The surface this binder covers on the phage head closure protein is a patch of strands and neighbouring loops, with nonpolar, polar and positively charged side chains. The design is a 74-residue helical minibinder. Every structure, and every gain, loss or tie in binding, is a computational estimate rather than a measurement.

Target sequence: MSNIGKRDRQIQLQAPAPAAQDAFGQPVGAPTYADQGTEFAQVIYPTAGQELVQAAQQTAVQPVQFVLRYRADVRPTWQIDFEGTLHLITAVTEIGRRQGLTLTTQRRG

Starting binder: SVREIVRGFVRLSSPEDAEAYAEEHLSAVAGDEEVGTHFQVALALLQSAESEEDRREVVAVMKLRFRAWLRQNQ

Backbone model:
């Protein structure tokens, strides 16, 4: 079984960038996210049991996991654009010793 | 109101205050899908962060996300 064969979907990783500031140090404009590359990932959707736990914790948002190659630079404050929908990272988990990453996310909206 | 709860978060500066605030108000914002998601994400990241520097980064990013929401929901 090849983990690379399971990583057949594409995601765009995005890192937060500071907003521009006016003369008083106040942010101007909308916050931006900078493209940090496209990766192939396995997409893992929640099971029915996981959905019940999330509902009991007063959230309707289903966690989605992305499994991709190892990268040392991914921060929990990044986000993912997957098929036009933003996913907010809630955990960055290393697979083995630098064998890969699992990004646990909550879909926005 | 959900808007006033979001304004309250943006005024906080310490990760400890932000975590307690998010826990206190999660149920009140849960009916708003976007804000509820943001509060859940904030709690998950603050509870799992490994250092105080990481916790401060989480707070800064969550404030950025909430300021964007406030502008869009005037």
């Amino acid at each position: 079984m090849s983990n690379i064969g399971k990583r057949d979907r594409q995601i765009q990783l995005q890192a937060p960038a500071p907003a521009a500031q006016d003369a008083f140090g106040q942010p101007v404009g909308a916050p931006t996210y900078a493209d940090q590359g496209t990766e192939f990932a396995q997409v893992i959707y929640p099971t029915a049991g996981q959905e019940l736990v999330q509902a009991a914790q007063q959230t309707a948002v289903q966690p989605v996991q992305f499994v991709l190659r190892y990268r040392a630079d991914v921060r929990p404050t990044w986000q993912i654009d997957f098929e036009g929908t933003l996913h907010l990272i809630t955990a960055v988990t290393e697979i083995g010793r630098r064998q890969g990453l699992t990004l646990t996310t909550q879909r926005r909206g | 109101s959900v808007r006033e709860i979001v304004r309250g978060f943006v005024r906080l500066s310490s990760p400890e205050d932000a975590e307690a605030y998010a826990e206190e108000h999660l149920s009140a914002v849960a009916g708003d899908e976007e804000v509820g998601t943001h509060f859940q994400v904030a709690l998950a990241l603050l509870q799992s962060a490994e250092s105080e520097e990481d916790r401060r980064e989480v707070v800064a990013v969550m404030k950025l996300r909430f300021r964007a929401w406030l502008r869009q929901n005037q």

At the start, binder helix 3 lays V41, A44 and L45 across target P76, L88 and T90. On helix 4, D54 and E57 pair with target R75, V61 and L64 lean on target prolines, and R65 hydrogen-bonds to target Y33 and T77.

With A44H, the binder likely ranks below the starting design, which remains the current lead. A44 on helix 3 rests against target T90, whereas the histidine variant has no reliably modelled binding position. A polar ring may suit this spot less well than a nonpolar side chain.

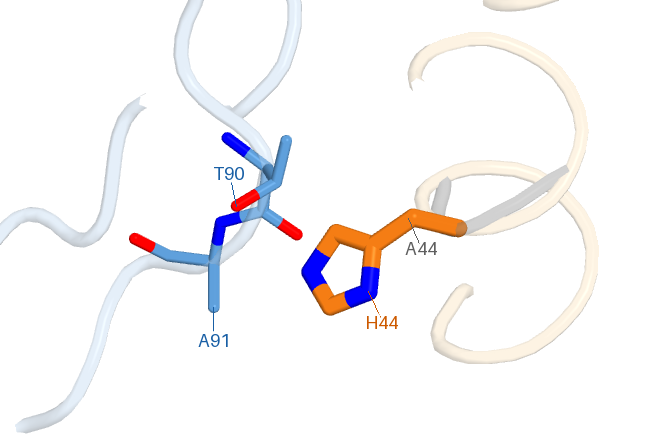
A44H overlaid on the earlier pose near target T90 and A91, with the old side chain gray, the new one orange and target residues blue. Only one of the repeated predictions is pictured each time, with dashes for its possible hydrogen bonds; the text counts only contacts that most of the models share.

S27E, when placed in the current lead, shifts predicted binding unfavorably. S27 on helix 2 has no consistent target partner, and the variant cannot be placed with confidence, so the contacts do not explain the loss.

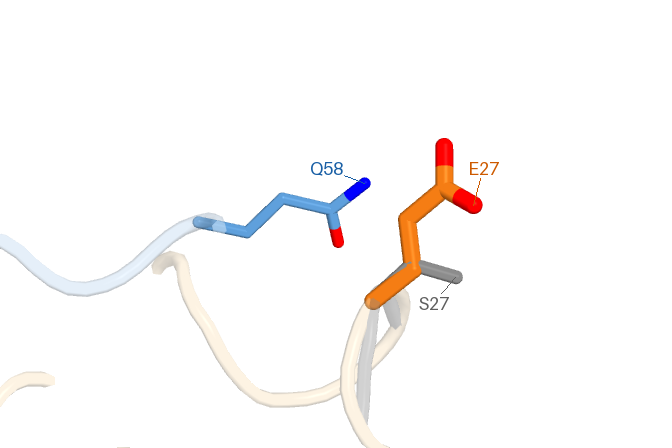
S27E overlaid on the earlier pose, near target Q58.

Computed against the current lead, Q47S comes out positive for binding and is kept. Neither side chain at this helix 3 position steadily touches the target. Binder T37 gains a contact with target Q106, so the benefit may be indirect.

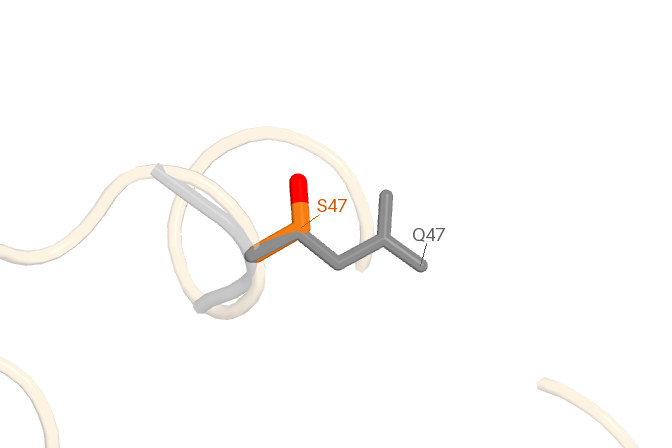
Q47S, with no target residue close enough to draw.

Here's the takeaway for E57N: predicted binding deteriorates sharply. E57 on helix 4 forms a salt bridge with target R75 and both hydrogen-bonds to and rests against target T77. The variant has no dependable pose, probably because the shorter, neutral asparagine lacks the reach and charge to serve both partners.

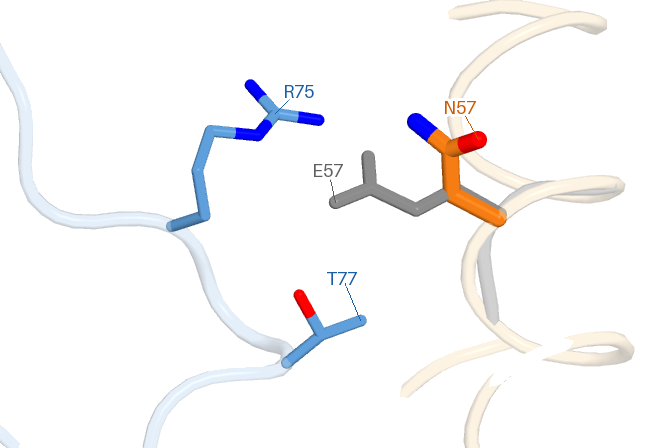
E57N overlaid on the earlier pose, with target R75 and T77.

The L64M form of the binder is predicted to grip the target more tightly, and becomes the current lead. Both side chains reach from helix 4 to target P31, though flexible methionine may fit the proline ring better. Meanwhile, target Q106 trades its contact with binder T37 for one with V41.

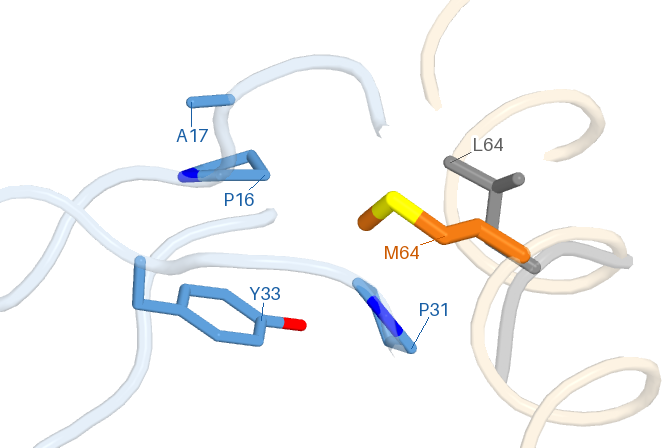
L64M with target P16, A17, P31 and Y33.

With H38D, the binder likely ranks alongside the current lead, and the substitution is not kept. H38 on helix 3 only grazes target L88 and R108. Aspartate makes a salt bridge with R108, and binder R65 gains contact with L88. The cost of stripping water from the charges may cancel the gain from pairing them.

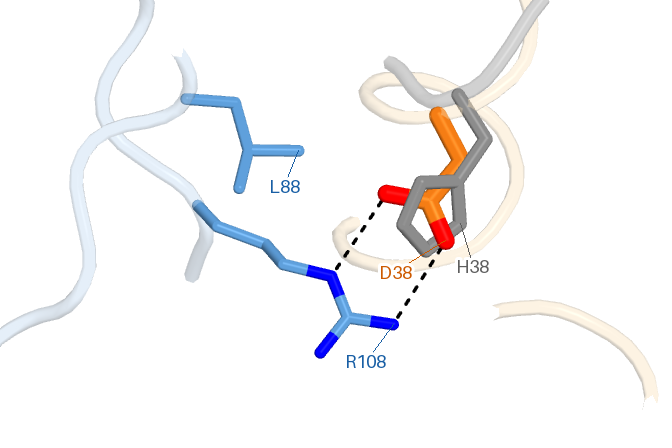
H38D with target L88 and R108.

R65L, when placed in the current lead, shifts computed binding strongly for the worse. R65 on helix 4 hydrogen-bonds to target Y33 and the backbone of target T77. A leucine side chain can make neither bond, which may be why the variant finds no convincing pose.

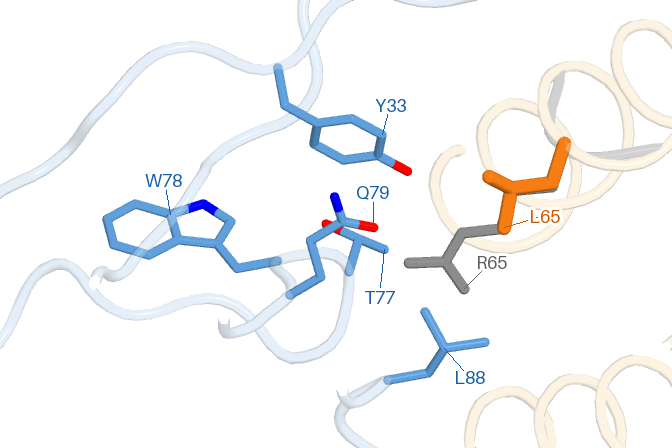
R65L overlaid on the earlier pose, with target Y33, T77, W78, Q79 and L88.

Computed together against the current lead, S13Q, T37I and L43I are positive for binding, and all three carry forward. Binder positions 13, in a loop, and 43, on helix 3, have no steady partner before or after. I37, like the threonine it replaces, only brushes target A60, L88, Q106 and R107. A new salt bridge from binder E34 to target R108 may help, but no single substitution can be credited.

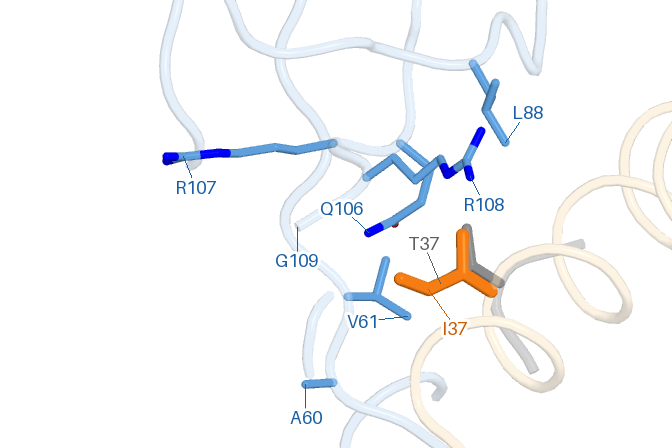
T37I with nearby target residues, including A60, L88, Q106 and R107.

The takeaway for H38E, Q40Y and R65I together is that predicted binding deteriorates greatly. In the current lead, H38 skims target L88 and R108, Q40 on helix 3 lies against target V61, and R65 makes its two hydrogen bonds. The variant cannot be reliably positioned. Losing the arginine could be enough, given R65L, although the other substitutions may contribute.

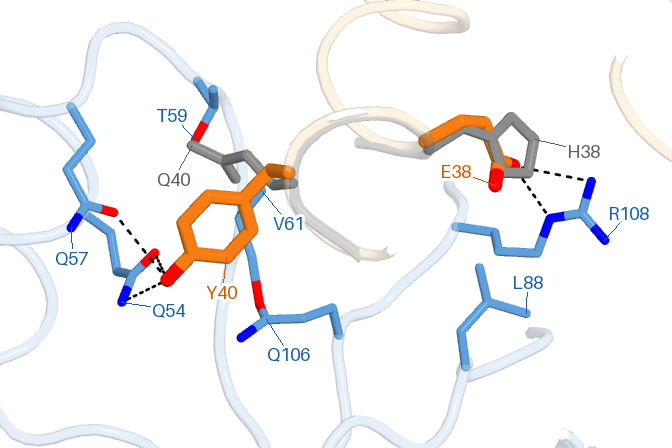
Q40Y and H38E with nearby target residues, including V61, L88, Q106 and R108.

The form carrying V61S, M64S and A68F is expected to grip the target far less tightly. On helix 4, V61 covers target P16 and T77, M64 now meets target P31 and Y33, and A68 no longer has a steady contact. No trustworthy pose emerges for the variant. Two small polar serines plausibly give up nonpolar packing, but their effect cannot be separated from that of the phenylalanine.

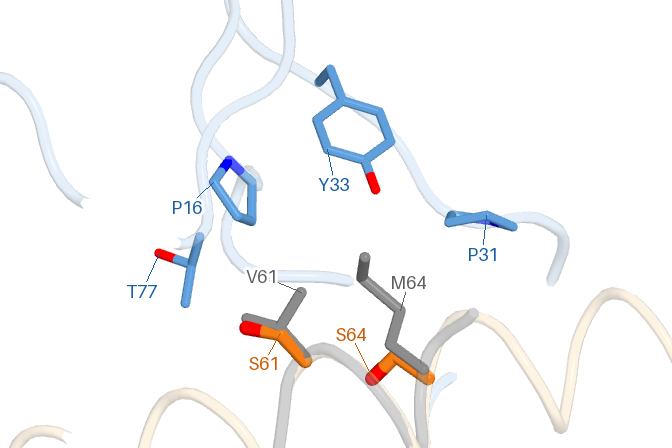
V61S and M64S overlaid on the earlier pose, with target P16, P31, Y33 and T77.

With D54P, R65Y and R67Y, all on helix 4, the binder likely ranks far below the current lead. It sits differently on the target, without the D54 salt bridge to target R75 or the R65 hydrogen bonds. P54 only grazes target V61 and Q106, Y65 scarcely reaches target T77, and position 67 stays unengaged. Proline may also disturb the helix.

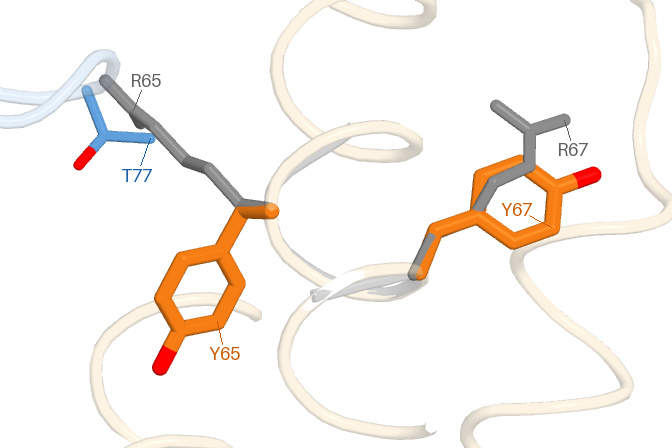
R65Y and R67Y with target T77, the old binder overlaid on the new pose.

A30L, A44N and R67E, when placed in the current lead, shift predicted binding very unfavorably. Binder A30 on helix 2 touches target Q58, a contact the leucine does not hold. N44 hardly meets target T90, binder V41 loses target Q106, and position 67 again has no partner. Looser packing is a plausible cause, though no one substitution is isolated.

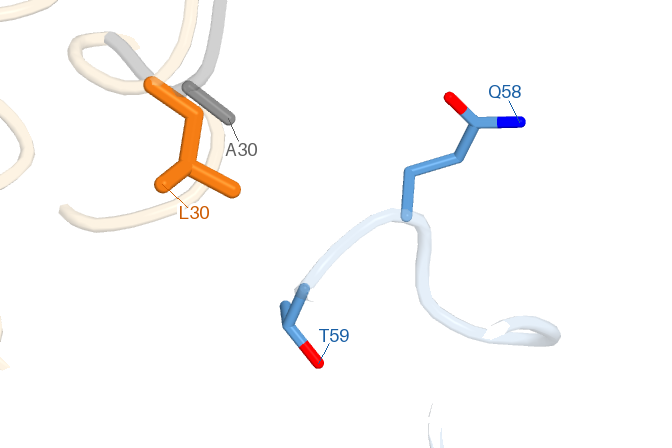
A30L with target Q58 and T59.

Computed against the current lead, the combination of A44P, L45F and R65L is strongly negative for binding. Binder A44 and L45 normally share target T90, with L45 also on target P76, but the variant has no credible placement. R65L is already very damaging alone. A proline within helix 3 and a bulkier ring beside it may add to the harm.

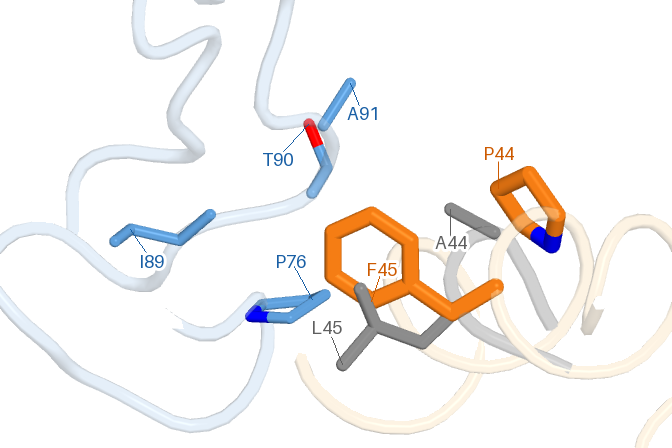
L45F and A44P overlaid on the earlier pose, with target P76, I89, T90 and A91.

For V2I, E33Y and V35A, the takeaway is that predicted binding improves, and this variant becomes the current lead. Binder E33 on helix 3 has no steady contact by this stage. Tyrosine there hydrogen-bonds to the backbone of target R107 and lies against R108 and G109, while binder E34 also gains packing against R108. Binder positions 2 and 35 remain unengaged, so the tyrosine is a plausible contributor, though it is not tested alone.

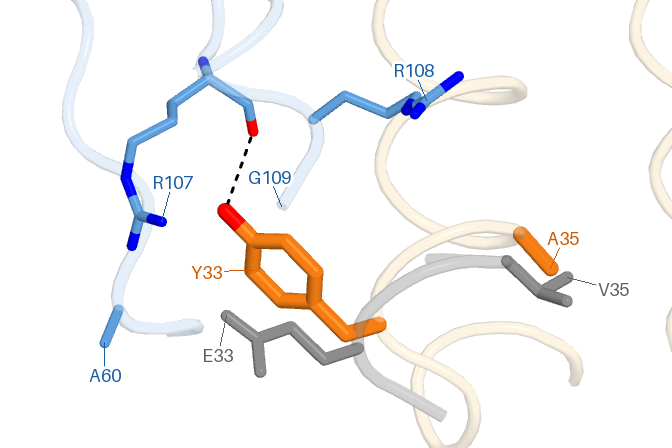
E33Y and V35A with target A60, R107, R108 and G109.

The I37N form of the binder is predicted to grip the target less tightly. In the current lead, I37 has settled against target V61 and Q106. Asparagine instead hydrogen-bonds to the backbone of target R107, and binder V41 loses target T90. The new bond apparently does not repay the lost packing.

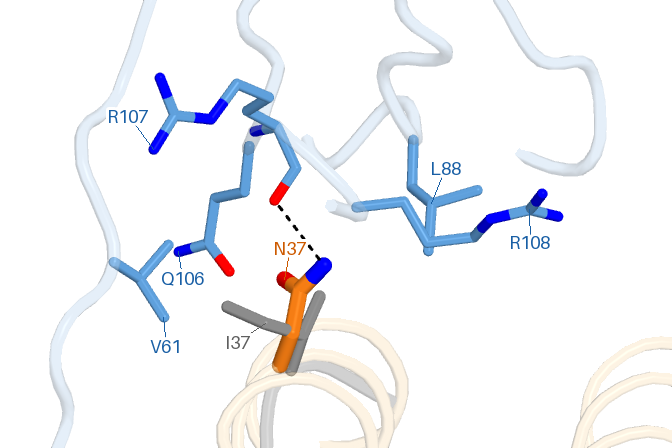
I37N with target V61, L88, Q106, R107 and R108.

With A44L, the binder likely ranks level with the current lead, so alanine stays. Leucine also rests on target T90, but binder I37 loses target Q106 and binder V41 loses T90. There seems to be room for a larger nonpolar side chain, at some cost to neighbouring contacts.

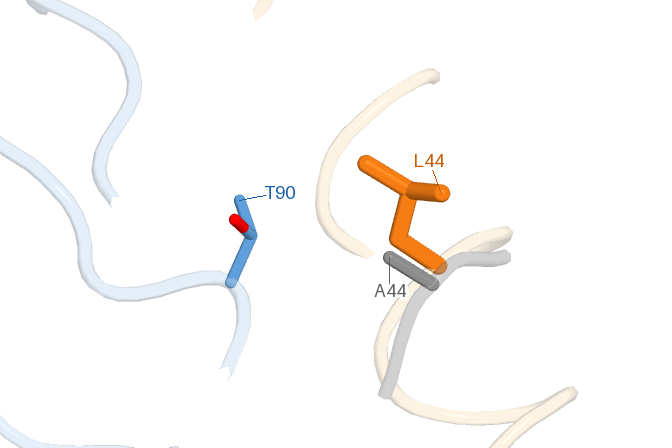
A44L with target T90.

The best design overall carries V2I, S13Q, E33Y, V35A, T37I, L43I, Q47S and L64M. It is predicted to bind far better than the start, and its interface is modelled with confidence.

Final binder: SIREIVRGFVRLQSPEDAEAYAEEHLSAVAGDYEAGIHFQVAIALLSSAESEEDRREVVAVMKMRFRAWLRQNQ

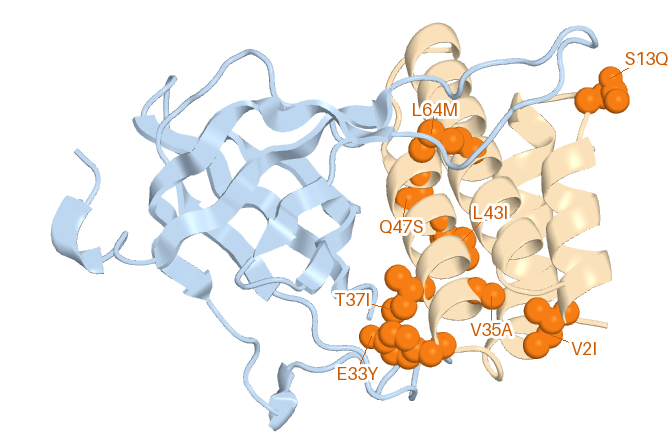
The final complex, with the target pale blue, the binder pale orange and side chains that differ from the start as orange spheres.

The predictions favor a binder that meets this target with two helices. Helix 4 supplies the polar anchors: acidic D54 and E57 facing target R75, and R65 hydrogen-bonding to target Y33 and the T77 backbone. Single substitutions support E57 and R65 most directly. Beside them, nonpolar binder V61 and M64 cover target P16 and P31, with methionine preferred over leucine at 64.

On helix 3, the predictions favor nonpolar side chains at 37, 41, 44 and 45 over target V61, P76, L88, T90 and Q106, with either alanine or leucine at 44. Binder Y33, introduced with two other substitutions, appears to suit the target's R107 to G109 tail. The changes to avoid are asparagine at 37 or 57, histidine at 44, glutamate at 27 and loss of the arginine at 65. An added salt bridge or hydrogen bond does not guarantee better predicted binding, especially when it displaces packing.